Designing a minibinder against MraZ

The target is the division/cell wall cluster transcriptional repressor MraZ from Algiphilus.

Target sequence: MFTGEHPLNVDDKGRLAVPARFRQQLADSHGLQLYITIVTLDDNPRLEIYPAPVFRDIAEQIQQMEDRDLAEALKLGFVGRAVETEIDRQGRIVLPPLLRRDAGIGNRAMLVGQITRFDVWDQPAYEATRVGADQLANALKQIRR

Starting binder sequence: MSRPEGIETFERMREKFRKAGATEAGLSAIDKGIEKLETVDLPPQIRKLYVSVILDLAKRLSQ

Structure prediction before any mutation:
Amino acid sequence: MFTGEHPLNVDDKGRLAVPARFRQQLADSHGLQLYITIVTLDDNPRLEIYPAPVFRDIAEQIQQMEDRDLAEALKLGFVGRAVETEIDRQGRIVLPPLLRRDAGIGNRAMLVGQITRFDVWDQPAYEATRVGADQLANALKQIRR
Amino acid sequence: MSRPEGIETFERMREKFRKAGATEAGLSAIDKGIEKLETVDLPPQIRKLYVSVILDLAKRLSQ
Repeated sequence: MFTGEHPLNVDDKGRLAVPARFRQQLADSHGLQLYITIVTLDDNPRLEIYPAPVFRDIAEQIQQMEDRDLAEALKLGFVGRAVETEIDRQGRIVLPPLLRRDAGIGNRAMLVGQITRFDVWDQPAYEATRVGADQLANALKQIRR
Repeated sequence: MSRPEGIETFERMREKFRKAGATEAGLSAIDKGIEKLETVDLPPQIRKLYVSVILDLAKRLSQ
């Protein structure tokens, strides 16, 4: 299981070092093949990085959907954006340049464990979003939704 | 029962996009996304990914 917030630098070639614990977990379970795609849920897009078997399970769910328009949107916007990669001998991955650009990821990244995957954000953008969310939560009383 | 997750995200981002000058096509894409989520039942991960795809489309349609 992937957990925690890991501030990392992105080097001149667009690579970042995957935390050693994550690399060990991948080697022990899903292997070192990964898929990287982009997700936009607010002003701050992020990259989502999936072990290959996890990504393939999601792709199969999309392929099996009865709603053809919804499946097509996901195929074009999520699956079609995905780039297959592998962790190299130095324990690094290359962030695909177009995905990195679209996610706004500068030379300071935040890698965040998300149980079955991990995500990469621009670190300043990630921290600014957390401040905004904390401010809103402090302004709001206990809320049932 | 609360509204399906993702609709609040669509509503918030629709207003942000509108204030930022989004096109009618971009705003319409979000409205159609809301309608879709109200009529289908999706696993939470798939729902989140759908929201993401539609918001990205709305942004691109507004450029």

All structures and binding changes described here are computational predictions, not experimental observations.

1. What follows from changing the binder's K to H at position 16, in helix 1, and Q to W at position 45, in helix 3? Result: the mutant is predicted to be damaging, and the starting design remains the running best. H16 only grazes target D43, where lysine forms a salt bridge. W45 rests against target Q61 but gives up a hydrogen bond to target Y50. The new packing apparently cannot repay two lost polar links.

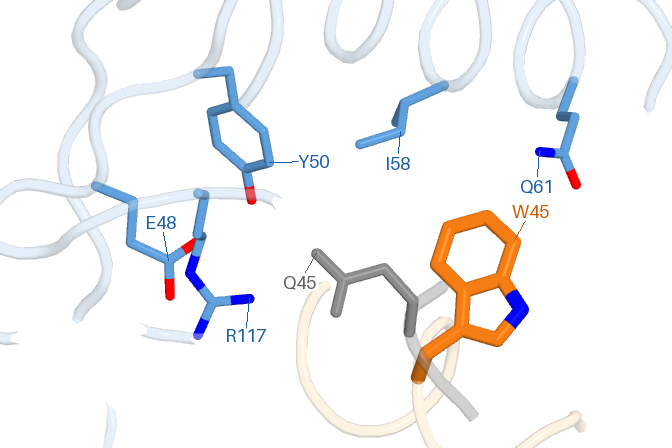
Q to W at binder position 45, with the old side chain gray, the new one orange, and target residues including Y50 and Q61 blue. Throughout, dashed lines are the polar contacts of just the one model drawn; only those that persist from model to model count as bonds in the text.

2. How does the binder fare with K to F at position 36, in helix 2, and L to Y at position 49, in helix 3? Result: the modelled interface deteriorates sharply, so neither mutation is kept. F36 still touches target L70 but cannot form lysine's salt bridge with target D67. Y49 retains leucine's contact with target F78, adds target I58 and hydrogen-bonds to target Y50. The lost charge pair or the extra bulk could be responsible.

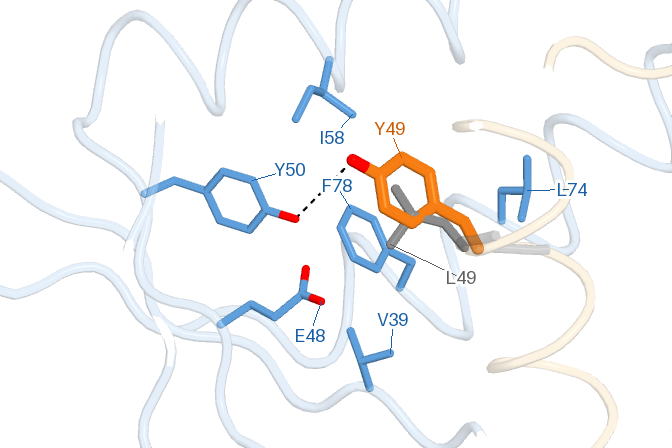
L to Y at binder position 49, with target Y50, I58 and F78.

3. What about V to R at position 40, in a binder loop, with V to M at position 53, in helix 3? Result: this pair is expected to hurt greatly and is dropped. R40 gains a salt bridge with target D67, which valine hardly reaches, while binder K36 loses its packing against target D67 and L70. M53 meets the same target residues as valine: A73, L74 and G77. That shallow helical surface may have little room for a longer side chain.

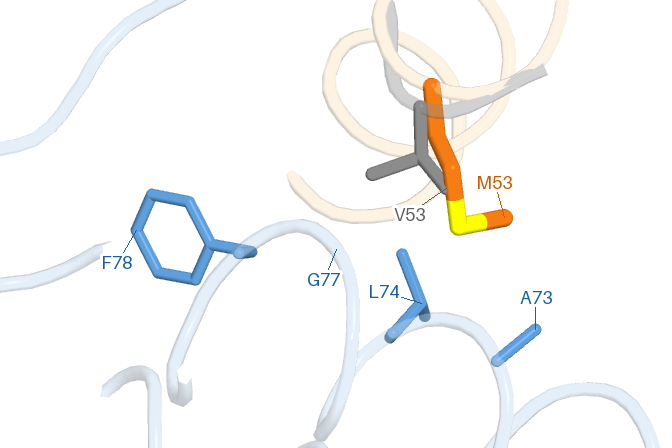
V to M at binder position 53, with target A73, L74 and G77.

4. What is the effect of T to E at position 9, in binder helix 1, and D to E at position 56, in helix 3? Result: the mutant is predicted to be tolerated, with essentially no change, and the running best stands. E56 loses aspartate's salt bridge with target R81. E9 settles against target L41 and hydrogen-bonds to the backbone of target D42, despite their like charges. Binder R12 and K59 gain salt bridges with target D42 and D43, respectively, so gains and losses may cancel.

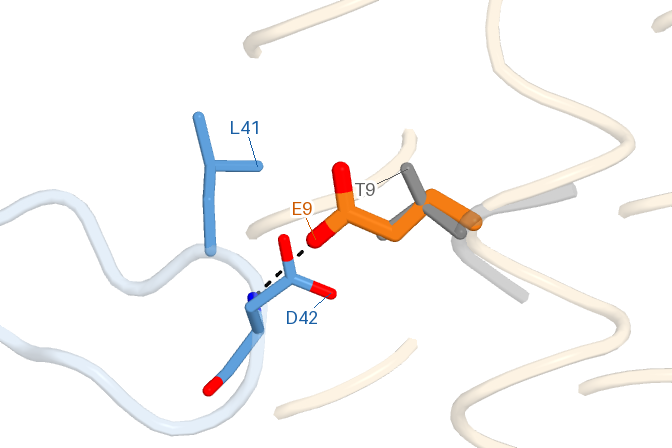
T to E at binder position 9, with target L41 and D42.

5. Suppose binder helix 3 takes I to S at position 46 and K to D at position 59. What happens? Result: the pair is computed to be strongly unfavorable and is discarded. The model cannot place this binder reliably, so its new contacts are unknown. In the running best, I46 lies against target M65, while K59 only brushes target T40 and P45. Removing a hydrophobic contact and adding an acid near the target's acidic loop are both plausible costs.

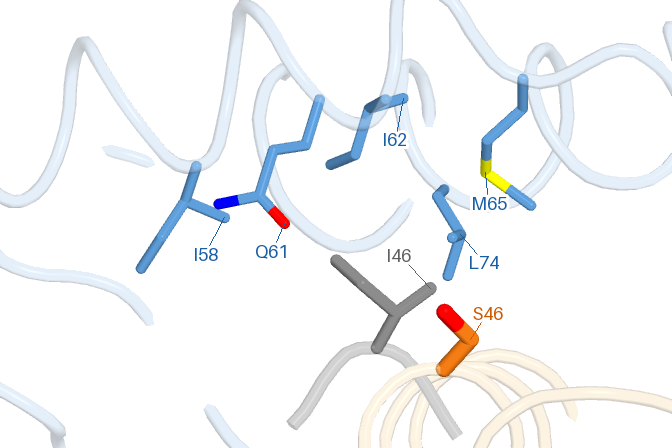
I to S at binder position 46, with target I62, M65 and L74.

6. How do Y to H at position 50 and K to N at position 59, both in binder helix 3, compare? Result: the modelled interface deteriorates, leaving the running best unchanged. Like tyrosine, H50 touches target L70, but its smaller, more polar ring may cover leucine less well. N59 has no lasting contact with the target, and binder K36 loses its packing against target D67 and L70.

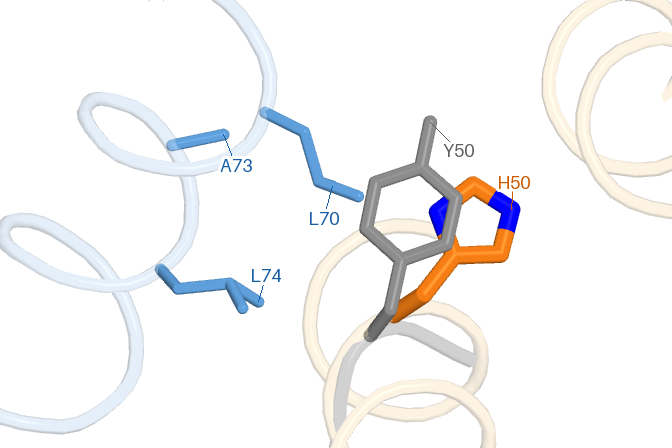
Y to H at binder position 50, with target L70, A73 and L74.

7. What comes of M to I at position 13, in binder helix 1, and K to S at position 48, in helix 3? Result: the mutant is predicted to be highly damaging and is set aside. I13 preserves methionine's contact with target D42. S48 scarcely reaches target L41, which lysine lies against, and binder Q45 loses its hydrogen bond to target Y50. Serine escapes lysine's proximity to the positive target residues R46 and R117, but the lost reach may matter more.

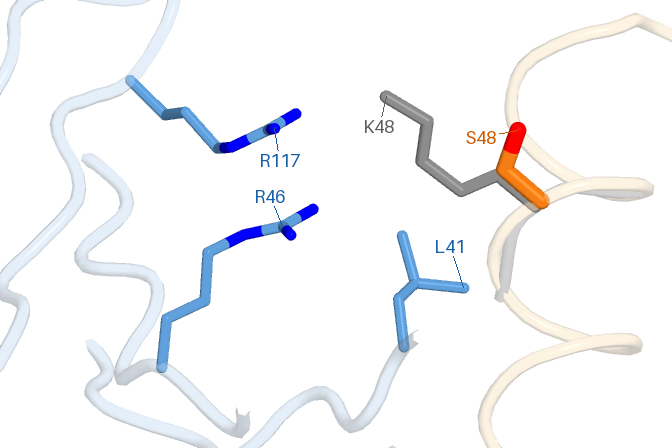
K to S at binder position 48, with target L41, R46 and R117.

8. What happens with E to Q at position 8, in binder helix 1, and K to R at position 48, in helix 3? Result: this pair is expected to help, and the mutant becomes the running best. R48 keeps the contact with target L41 and adds a salt bridge with target E48, although target R46 and R117 remain close. Binder V53 also gains target F78, and binder L55 gains target T40. Neither residue at position 8 engages the target, making arginine the likelier contributor, though the mutations are not tested separately.

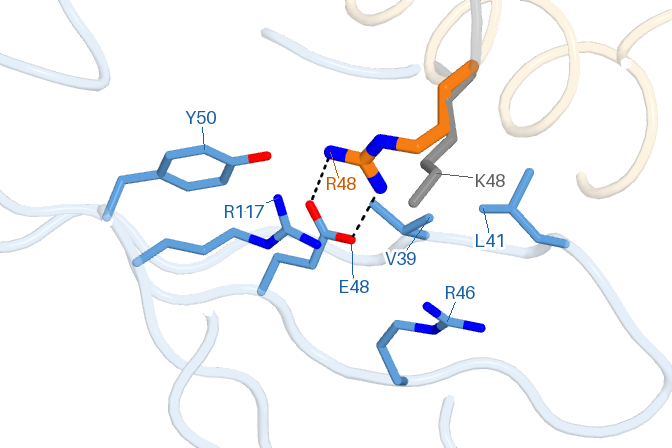
K to R at binder position 48, with target L41, R46, E48 and R117.

9. How does binder helix 3 respond to S to I at position 52 and V to Y at position 53? Result: the modelled interface deteriorates severely, and both mutations are dropped. Serine fits against target V39, T40 and L41 and hydrogen-bonds to the T40 backbone, whereas I52 keeps only the V39 contact. Y53 touches only target A73, losing valine's contacts with L74, G77 and F78. Larger side chains seem to prevent the helix from seating closely.

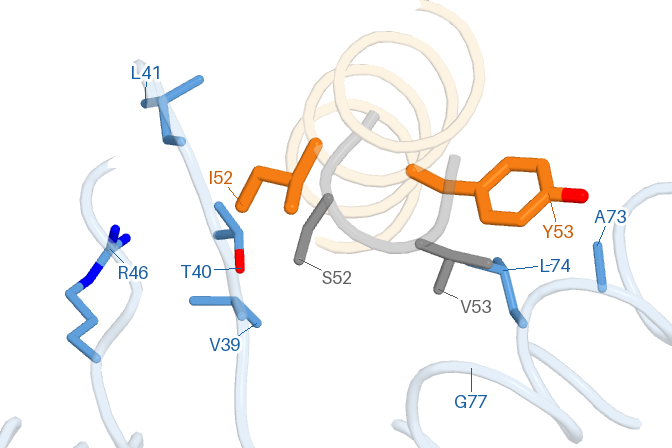
S to I at binder position 52 and V to Y at position 53, with target V39, T40, A73 and L74.

10. What do R to D at position 48 and V to Q at position 51 do in binder helix 3? Result: they are computed to be very unfavorable together and are not retained. Both original residues lie against target L41, and both replacements merely skim it. D48 also forfeits the salt bridge with target E48. A short acid and a polar amide probably make poor cover for this leucine.

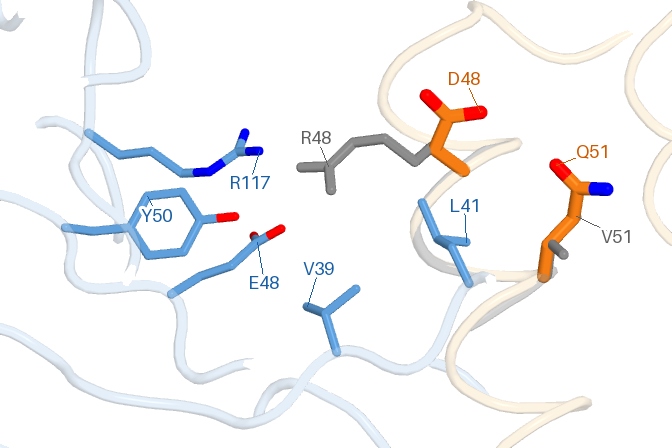
R to D at binder position 48 and V to Q at position 51, with target L41 and E48.

11. What if the binder takes K to M at position 36, in helix 2, and R to H at position 60, in helix 3? Result: the mutant is expected to hurt, so the running best stays. M36 loses both the salt bridge with target D67 and the contact with target L70. H60 removes a positive charge from beside target R81 but makes no stable contact. Any relief from repulsion appears too small to replace what lysine supplies.

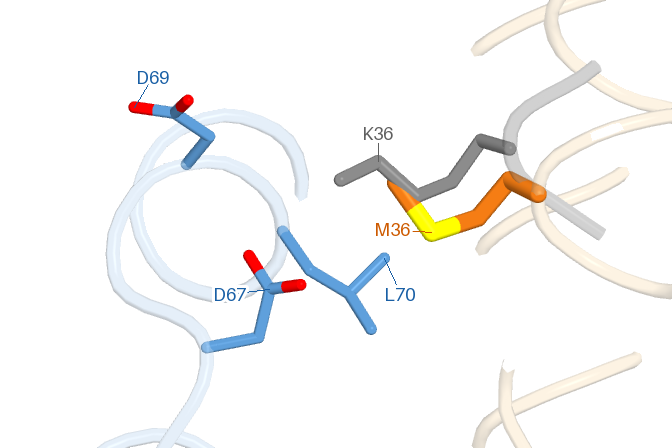
K to M at binder position 36, with target D67, D69 and L70.

12. How do L to W at position 49 and S to H at position 52 fare in binder helix 3? Result: the pair is predicted to be severely damaging and is discarded. W49 extends beyond leucine's partner, target F78, to target Y50, I58 and I62, and hydrogen-bonds to target E48 and Y50. H52 keeps the bond to the target T40 backbone but loses packing against T40 and L41. Binder K36, I46 and V53 lose target L70, M65 and L74, respectively, suggesting that the added bulk disturbs the wider fit.

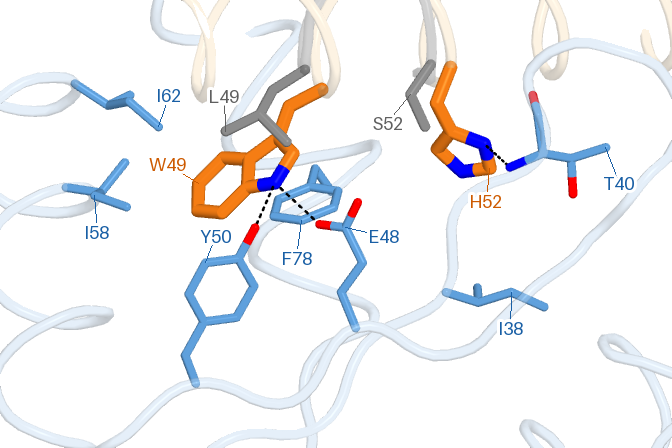
L to W at binder position 49 and S to H at position 52, with target T40, Y50, I58 and F78.

13. What is the outcome of T to N at position 9, in binder helix 1, with R back to K at position 48, in helix 3? Result: the mutant is computed to be unfavorable, and the running best keeps its arginine. N9, like threonine, only grazes target L41. K48 retains arginine's contacts here, including the salt bridge with target E48, while binder S52 loses target L41. These small differences do not clearly explain the outcome.

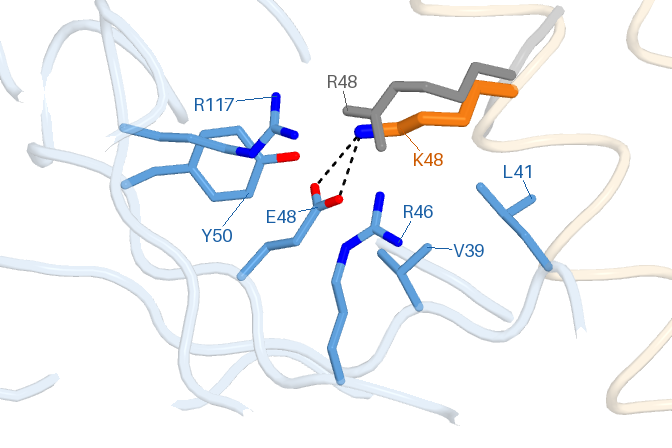
R to K at binder position 48, with target L41, E48 and Y50.

14. What follows from R to E at position 48 and L to Y at position 55, both in binder helix 3? Result: the modelled interface deteriorates greatly, so neither is carried forward. Binder E48 still touches target L41, but its salt bridge is with target R46 instead of target E48. Y55 keeps target T40 and hydrogen-bonds to target D43, but leaves L41, as does binder S52. The new polar links may not compensate for uncovering that leucine.

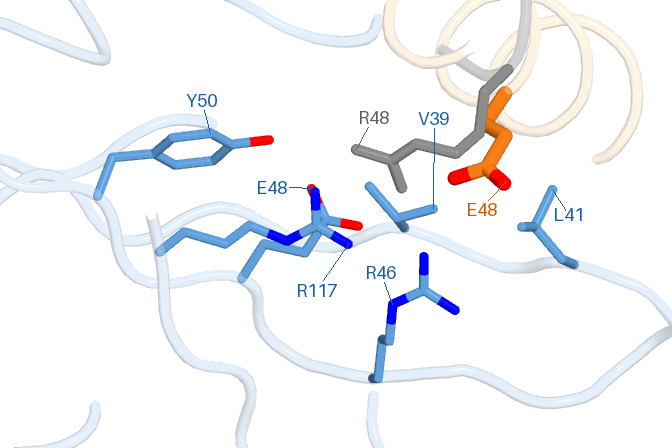
R to E at binder position 48, with target L41, R46 and E48.

15. What about L to Q at position 55 and K to I at position 59, in the same binder helix? Result: this mutant is expected to hurt badly and is set aside. Q55 exchanges leucine's packing against target T40 and L41 for a hydrogen bond to target D43. I59, like lysine, hardly meets D43. As with tyrosine at position 55, trading the L41 contact for a hydrogen bond looks costly, though the second mutation may contribute.

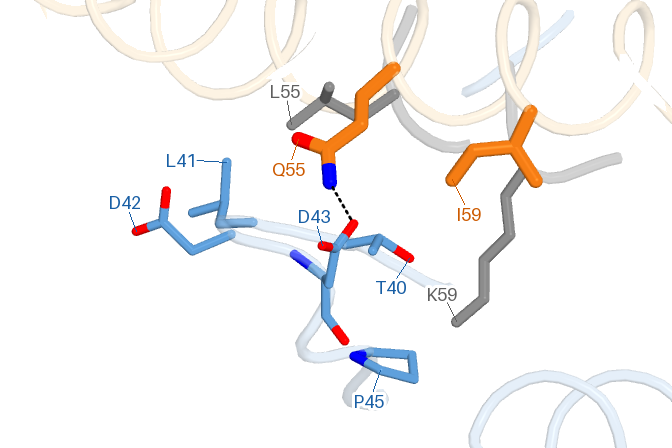
L to Q at binder position 55 and K to I at position 59, with target T40, L41 and D43.

16. How does the binder fare with E to K at position 11, in helix 1, and T to K at position 39, in helix 2? Result: the pair is predicted to be advantageous, and this mutant becomes the running best. Neither position holds a target contact before or after, and the only gain is renewed packing of binder K36 against target D67. Added positive charge might complement the target's acidic patches, but direct contacts offer little explanation.

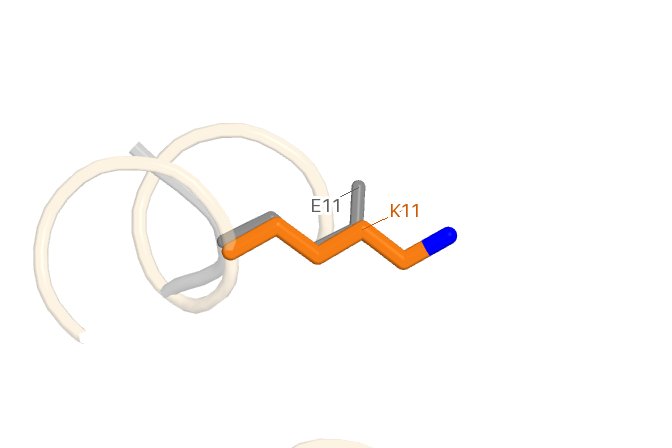
E to K at binder position 11, with no target residue near enough to be drawn.

The best design overall is mutant 16, which carries E to Q at position 8, E to K at position 11, T to K at position 39 and K to R at position 48. It is predicted to bind better than the starting design, with a confidently modelled interface.

Final binder sequence: MSRPEGIQTFKRMREKFRKAGATEAGLSAIDKGIEKLEKVDLPPQIRRLYVSVILDLAKRLSQ

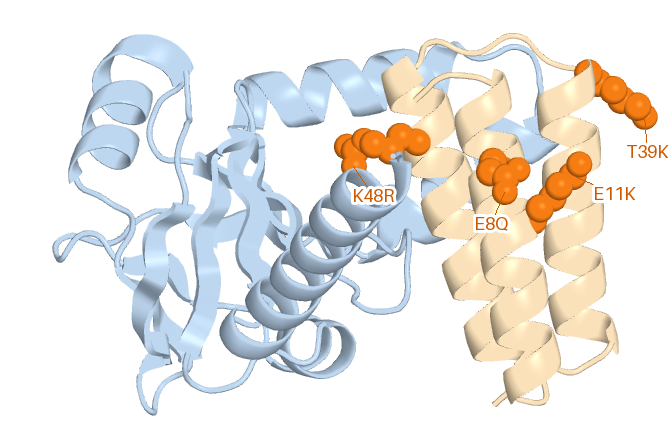
The final complex, with the target pale blue, the binder pale orange and the side chains that differ from the start as orange spheres.

Because mutations come in pairs, preferences at single positions are inferences. The predictions favor an interface carried by binder helix 3, with hydrophobic residues of modest size: I46 against target M65, L49 against target F78, V53 against target A73, L74, G77 and F78, and V51 and L55 against target L41. They also favor a small hydrogen-bonding serine at position 52, beside the target T40 backbone, and tyrosine at position 50, against target L70.

Position 48 appears best served by a long, positive arginine, which in the final model touches target L41, pairs with target E48 and hydrogen-bonds to target Y50. Binder K16 and K36 supply positive partners for target D43 and D67, while the bridge from binder D56 to target R81 seems more replaceable. The predictions argue against enlarging positions 49, 52 and 53, putting short or acidic residues at position 48, removing the charge at position 36, or giving up contact with target L41 for extra polar bonds.